# A minibinder on the helical face of a bacterial STAS/SEC14 protein

The surface covered by this minibinder was a largely helical patch of a bacterial STAS/SEC14 domain-containing protein. Tryptophan, phenylalanine, leucine and methionine side chains made much of it hydrophobic, with polar and charged residues scattered among them.

Target sequence: MIEVLTDFPDEVAAFVCHGHVTKDDYETVVIPDIEKRLLNHDKVRIYYEIGSDFGGFDPGAMWEDTKLGFSHFLRWERFAVVTDIEWIKQTVKFVGFLMPGELRTFTPTQAEEARAWVSAESG

Starting binder: PIQDFEDFFEILKEWYEENKDDPQLHPGLVFTAYFFVHSLDFIFGQDPDLRDEVLDLLDEAEELLKKMKKEMPDYADEVQEIIEIVKKIKKRL

Here is the predicted structure of the unmutated complex.
Amino acid sequence: MIEVLTDFPDEVAAFVCHGHVTKDDYETVVIPDIEKRLLNHDKVRIYYEIGSDFGGFDPGAMWEDTKLGFSHFLRWERFAVVTDIEWIKQTVKFVGFLMPGELRTFTPTQAEEARAWVSAESG
Amino acid sequence: PIQDFEDFFEILKEWYEENKDDPQLHPGLVFTAYFFVHSLDFIFGQDPDLRDEVLDLLDEAEELLKKMKKEMPDYADEVQEIIEIVKKIKKRL
């Protein structure tokens, strides 16, 4: 299940992953939210928080995430990923090596720092 | 830039070999392989000067993907989809 957070600037799409994340969660929640923000902004930022009750992704959700990433490859500005789950941190490290834009991981105790960083202007 | 992908692929192979026995890491391995194949094609796949380098990396990726399909059966369908993507790109090149 994916929860949408609303306390972020309009160019930031912000989500919390709870329990099991499915293809349907991605198709009905994540993709529409990001596409809406891309209508109003040349580049968007992403805040992903992996909740303490997170149980995993379905393979279908992983496909949707990857397809979304490539459909807008040059429009990603910042990604903040909040997690202490090792495989997610390792995956983000490798994707960040190849990704345009800035991608950072934060621990759950650093969630406020993540929100500040992803929302900040350069000045 | 394509050298960065060659370097990344060696790291991905090491990550796979070190972690293939941990099912918790299987989703990350599959996602990273998928991302690698698409990024390689998207960034370099239209450049005729890099055709041979792209094809070499795709051959190596296909070998890794076949191992992943065999050793991670819970994700065999997803890995097979990536293999089919690799074959499609190679036919176009």

The binder's second helix ran across the middle of the patch. Its first helix lay against target F94, F97 and L98, and its fourth against target P59 and W63. All structures were computer models, and all binding effects were predicted from them rather than measured. Each design was made from, and compared with, the best one so far, called the incumbent.

## The flanking helices

The first edit was E78Q, in the binder's fourth helix, and predicted binding held. Glutamate had rested against target P59 and W63, whereas glutamine only grazed P59. Neither the charge nor that packing seemed to matter much, and the starting design remained the incumbent.

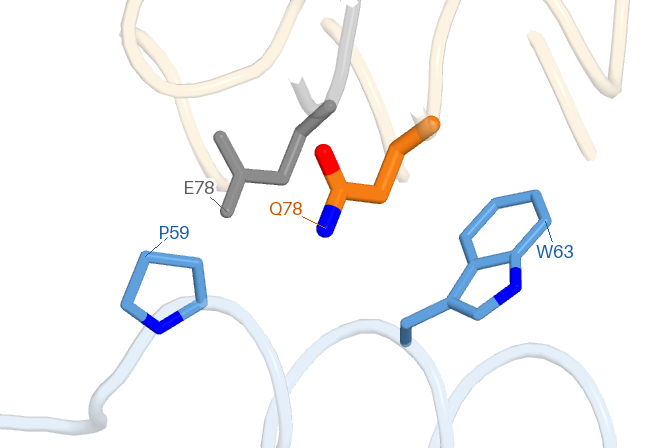
Binder edit E78Q is shown with the old side chain in gray, the new one in orange, and target P59 and W63 in blue. Throughout, dashed lines are the polar contacts of just the one model drawn; the text counts only contacts that most of the models share.

With F8L in the first helix, the target was expected to be held about as tightly as before. Leucine kept the contacts with target F97 and L98 but gave up the one with F94. A smaller hydrophobic residue apparently sufficed, though the edit was not kept.

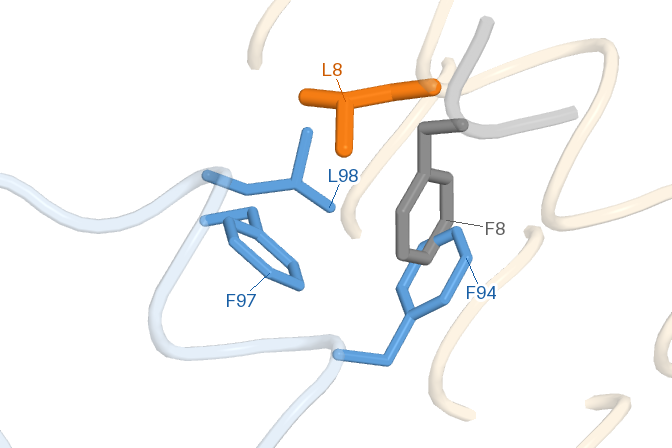
Binder edit F8L is shown beside target F94, F97 and L98.

## The centre and the rim

Carrying F31K in its second helix, the binder improved in predicted binding. Phenylalanine had lain among target M62, T66, T91 and V95. Lysine still touched all but M62 and formed a salt bridge with target D65. Nearby, binder Y34 gained contact with target F70, and binder F35 with target T66 and G69. Lysine probably suited the site because its hydrocarbon stem could pack while its charged tip met a carboxylate. This design became the incumbent.

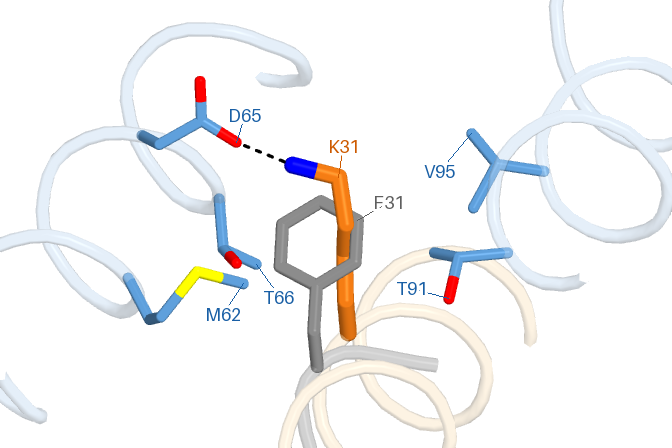
Binder edit F31K is shown among target M62, D65, T66, T91 and V95.

With D4S in the first helix, the binder appeared to match the incumbent in modelled binding. Aspartate and serine both merely brushed target F97, suggesting a peripheral position. Contacts shifted along the second helix, where binder K31 exchanged target T66 and V95 for M62, but without net benefit. The edit was dropped.

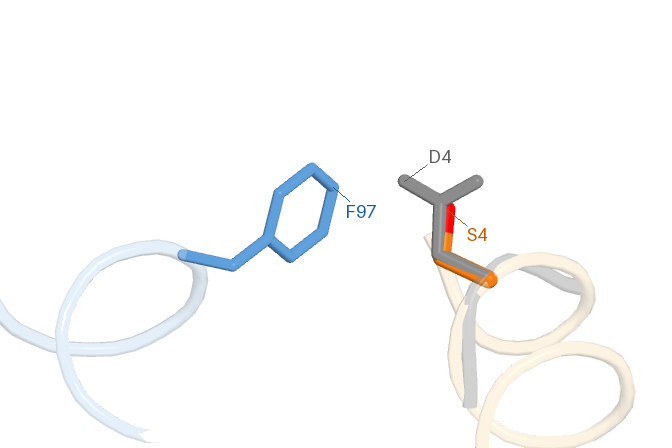
Binder edit D4S is shown near target F97, with the old binder laid onto the new pose.

## Around the target's tryptophans

The next edit was E81A, in the fourth helix, and predicted binding worsened sharply. Glutamate had both leaned on target W63 and hydrogen-bonded to it. Alanine may have been too small to support that ring, but the variant could not be placed reliably on the target, so the cause remained uncertain. E81 stayed.

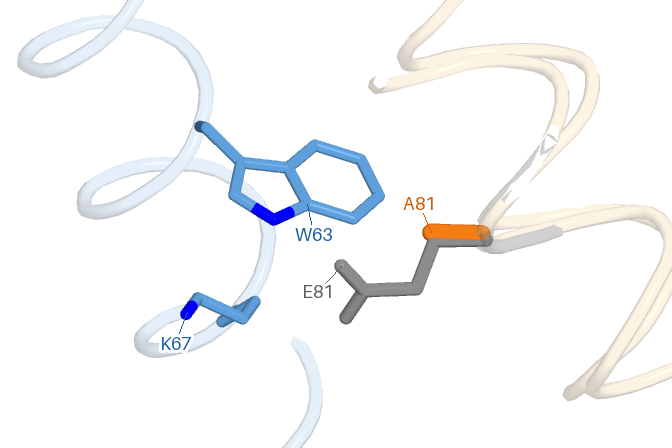
Binder edit E81A is shown near target W63 and K67, with the variant laid onto the earlier design's pose.

With L12F+L25V+E78Q, the target was predicted to be held far more tightly. In the first helix, binder F12 lightly touched target F94, where leucine had made no steady contact. In the second and fourth helices, binder V25 and Q78 met target W87 and W63 respectively, as their predecessors had. Binder F5 also gained contact with target F97. These modest changes did not explain so large a gain, and no single edit could be credited. All three were carried forward.

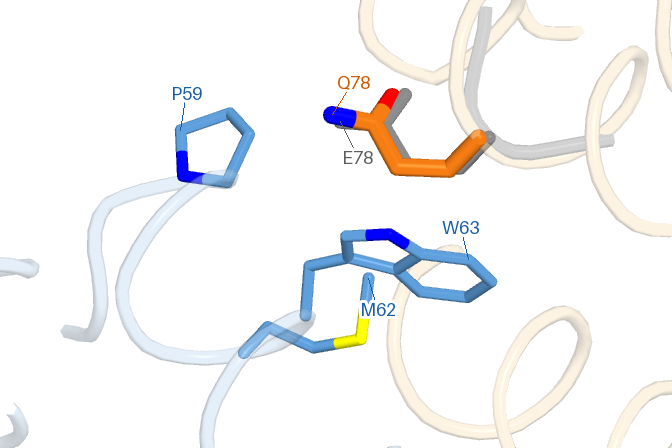
Binder edit E78Q is shown with target P59, M62 and W63.

## The target helix bearing W63 and D65

Carrying Y34S in its second helix, the binder was impaired in computed binding. Tyrosine had stretched across target W63, T66, K67 and F70, while serine touched only F70. The broad ring probably covered this stretch of target helix in a way that a small polar group could not. Y34 was retained.

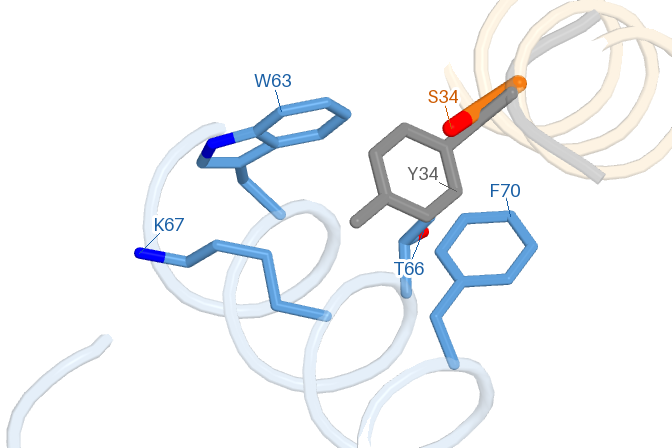
Binder edit Y34S is shown against target W63, T66, K67 and F70.

With K31Y in place, the binder was predicted to fall far short of the incumbent. Tyrosine lay against target M62, D65, T91 and V95 and hydrogen-bonded to D65, but lysine's salt bridge was gone, along with its packing and hydrogen bond to target T66. Target F97 also changed partners, from binder F5 to D4. Both aromatic residues tried at position 31 had fared worse than lysine, suggesting that charge mattered more here than ring surface. K31 stayed.

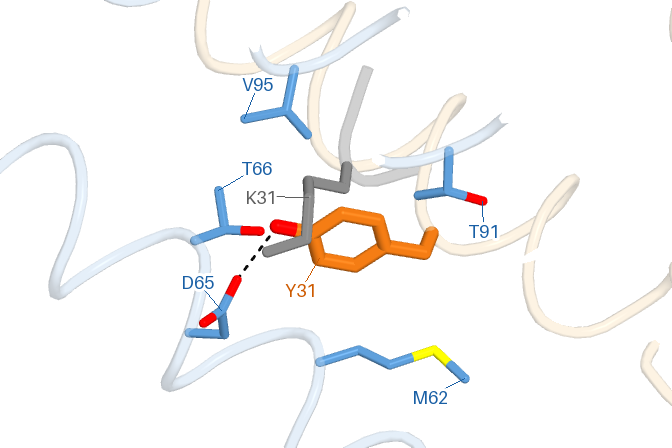
Binder edit K31Y is shown among target M62, D65, T66, T91 and V95.

When the edit was E81D, predicted binding held. The shorter aspartate still rested on target W63 but no longer hydrogen-bonded to it. Read alongside E81A, this suggested that the bond was dispensable, and that contact with the ring or an acidic side chain was what counted. The incumbent kept E81.

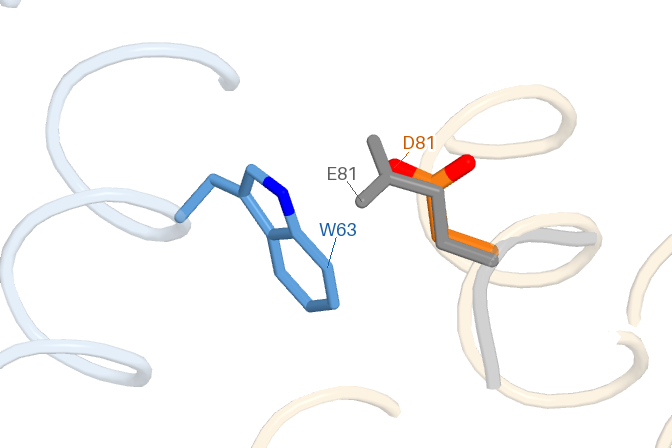
Binder edit E81D is shown beside target W63.

## Aromatic contacts of the first and second helices

With F8W+F12M+W15L in the first helix, the target was expected to be held far more weakly. Binder W8 preserved the contacts with target F94, F97 and L98, but M12 lost the light touch on F94. Binder L15 reached only target F94, whereas tryptophan had also covered Q90 and T91. In the second helix, K31 lost its hydrogen bond to target T66, F36 its packing against target L98, and S39 its bond to that residue's backbone. Removing the large ring at position 15 was a plausible cause, although it was not isolated. None of the edits was kept.

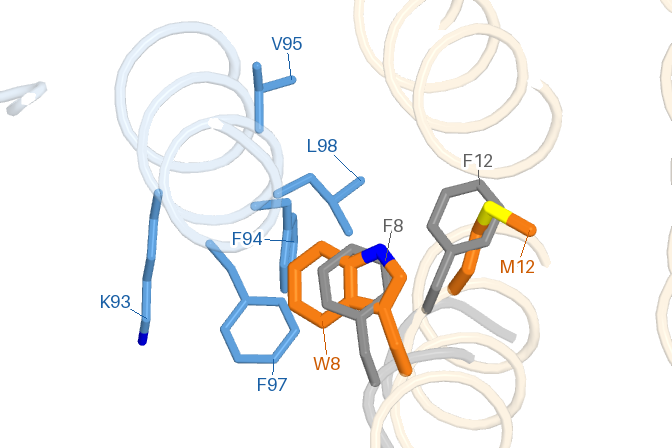
Binder edits F8W+F12M are shown with target K93, F94, V95, F97 and L98.

Carrying Y34Q, the binder was severely impaired in predicted binding. Glutamine stayed against target W63 and T66 and added a hydrogen bond to T66, but let go of K67 and F70. Binder F5, K31 and F35 also lost some packing. As with serine, a polar side chain seemed a poor substitute for the ring, though the contacts did not clearly explain why glutamine cost more. Y34 again stayed.

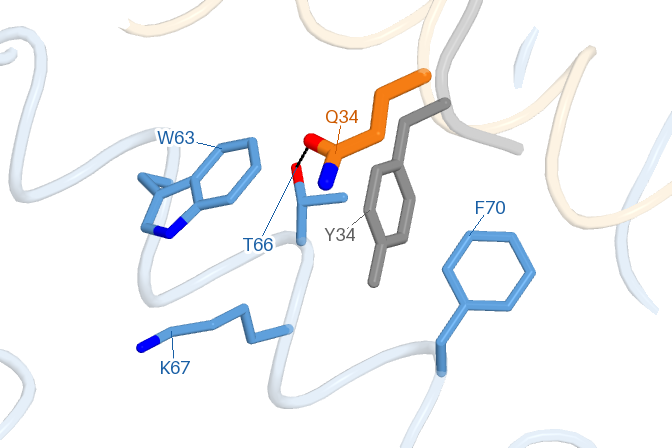
Binder edit Y34Q is shown against target W63, T66, K67 and F70.

## Along the second helix and a neighbouring loop

With Q24M near the start of the second helix, the binder appeared to equal the incumbent in computed binding. Glutamine had skimmed target W87, and methionine made a backbone hydrogen bond to it. Such a bond requires no particular side chain, which may be why the exchange mattered little. It was not adopted.

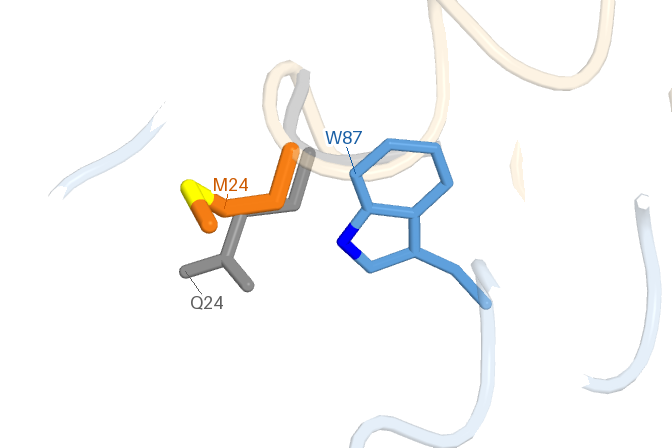
Binder edit Q24M is shown beside target W87.

The next design combined W15M+K31N+S39R, and predicted binding worsened greatly. Binder M15 kept target F94 but lost Q90 and T91. Binder N31 still hydrogen-bonded to target T66 but, being short and neutral, lost V95 and the salt bridge with D65. Binder R39 kept the bond to the backbone of target L98 and reached F73, while binder F42 parted from target L74. The losses at positions 15 and 31 echoed earlier designs, but their shares could not be separated. The incumbent stood.

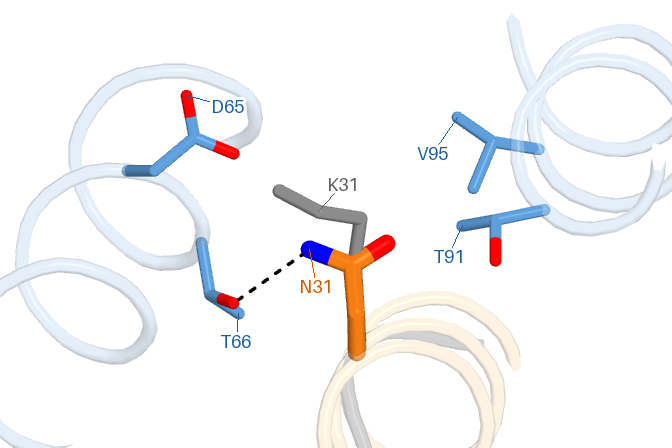
Binder edit K31N is shown among target D65, T66, T91 and V95.

With Y75F, in the loop before the fourth helix, the target was predicted to be held about equally tightly. The ring remained on target P59 but left M62, and binder K31 lost its hydrogen bond to target T66. The tyrosine hydroxyl thus seemed to contribute little. The edit was set aside.

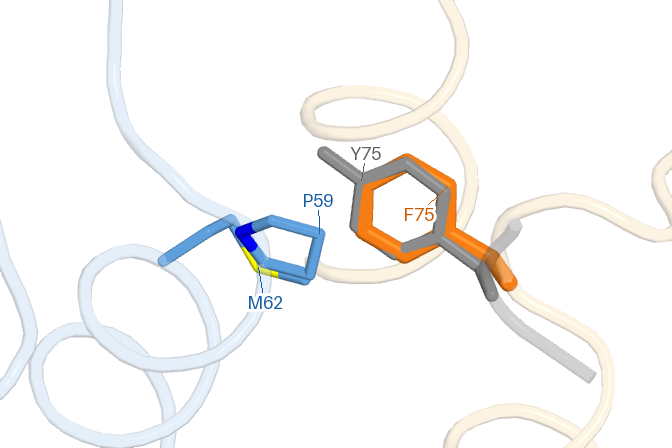
Binder edit Y75F is shown near target P59 and M62.

## The target surface from W87 to L98

Carrying G28L in its second helix, the binder was far weaker than the incumbent in modelled binding. Glycine had sat just within reach of target W87 and T91. Leucine pressed against target Q90, T91 and F94, while binder P27 lost contact with target W87. Despite the added contacts, the bulk probably disturbed a close approach between helices. G28 was retained.

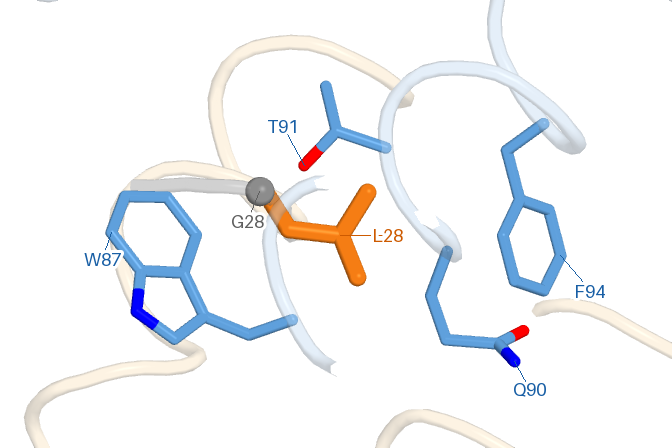
Binder edit G28L is shown among target W87, Q90, T91 and F94.

With F5A in the first helix, the binder was predicted to underperform the incumbent. Phenylalanine had covered target F97 and L98, whereas alanine made no lasting contact. Binder S39 also lost its bond to the backbone of target L98, and binder F42 its contact with target L74. The ring may have helped seat this whole end of the interface, and it was kept.

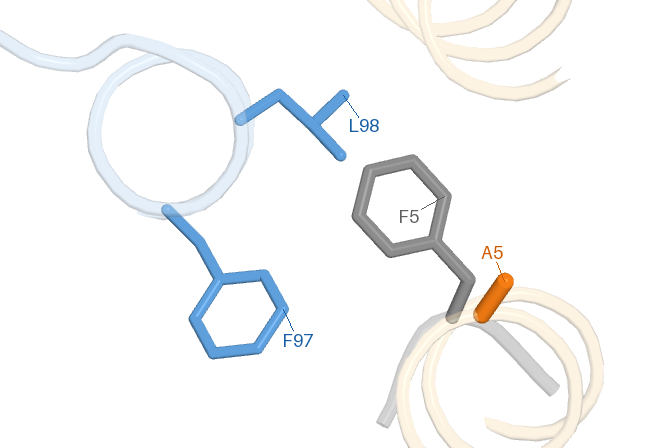
Binder edit F5A is shown beside target F97 and L98.

When the edit was F12L, restoring the starting residue, predicted binding held. The faint contact with target F94 disappeared at no evident cost. Since E78Q alone had also been neutral, L25V became the likeliest source of the earlier three-edit gain, although it was never tested alone and the edits may have acted together. The incumbent kept F12.

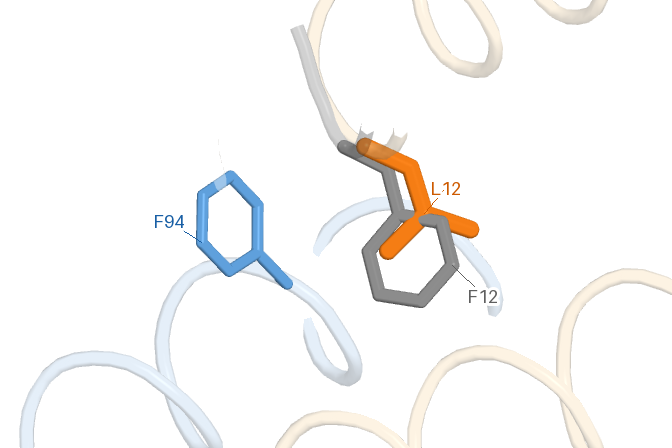
Binder edit F12L is shown near target F94.

With P27G early in the second helix, the target was expected to be held more tightly. Proline had lain against target M62 and W87, while glycine only grazed M62, and binder K31 lost its hydrogen bond to target T66. The contacts therefore did not explain the gain, though removing a rigid ring may have let the helix settle more comfortably. The edit was kept.

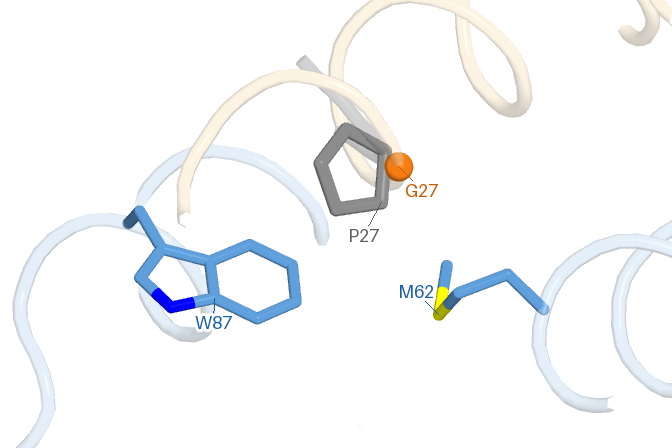
Binder edit P27G is shown with target M62 and W87.

## The interface as a whole

The best design carried L12F+L25V+P27G+F31K+E78Q. It was predicted to bind far better than the starting design, and its interface was modelled with confidence.

Final binder: PIQDFEDFFEIFKEWYEENKDDPQVHGGLVKTAYFFVHSLDFIFGQDPDLRDEVLDLLDEAEELLKKMKKEMPDYADQVQEIIEIVKKIKKRL

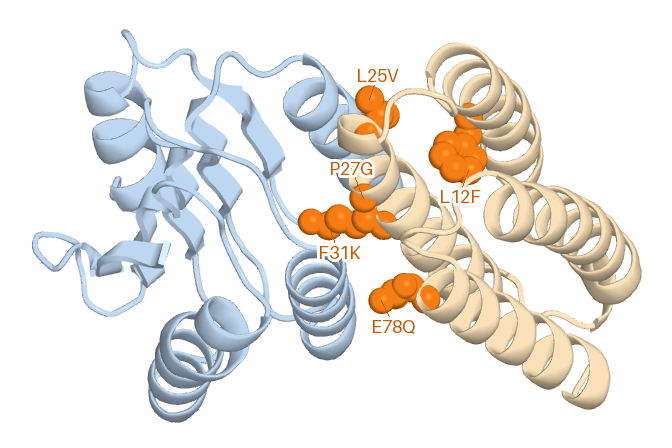
The final complex is shown with the target in pale blue, the binder in pale orange, and side chains that differ from the start as orange spheres.

The predictions favored a broad hydrophobic face with a well-placed positive charge: lysine at binder position 31, paired with target D65. They also favored aromatic rings at binder position 34, spanning target W63 to F70, and position 5, over target F97 and L98. Binder W15 probably belonged with these, although it was replaced only alongside other edits. Binder F35 was extensively packed but never varied.

Small residues were preferred early in the binder's second helix, with glycine at 27 and 28 and, less certainly, valine at 25. Either glutamate or aspartate served at binder position 81, against target W63, and binder positions 4, 8, 12, 24, 75 and 78 tolerated the single edits tried. The changes to avoid, by these predictions, were bulk at 28, an aromatic ring in place of lysine at 31, serine or glutamine at 34, and truncation to alanine at 5 or 81.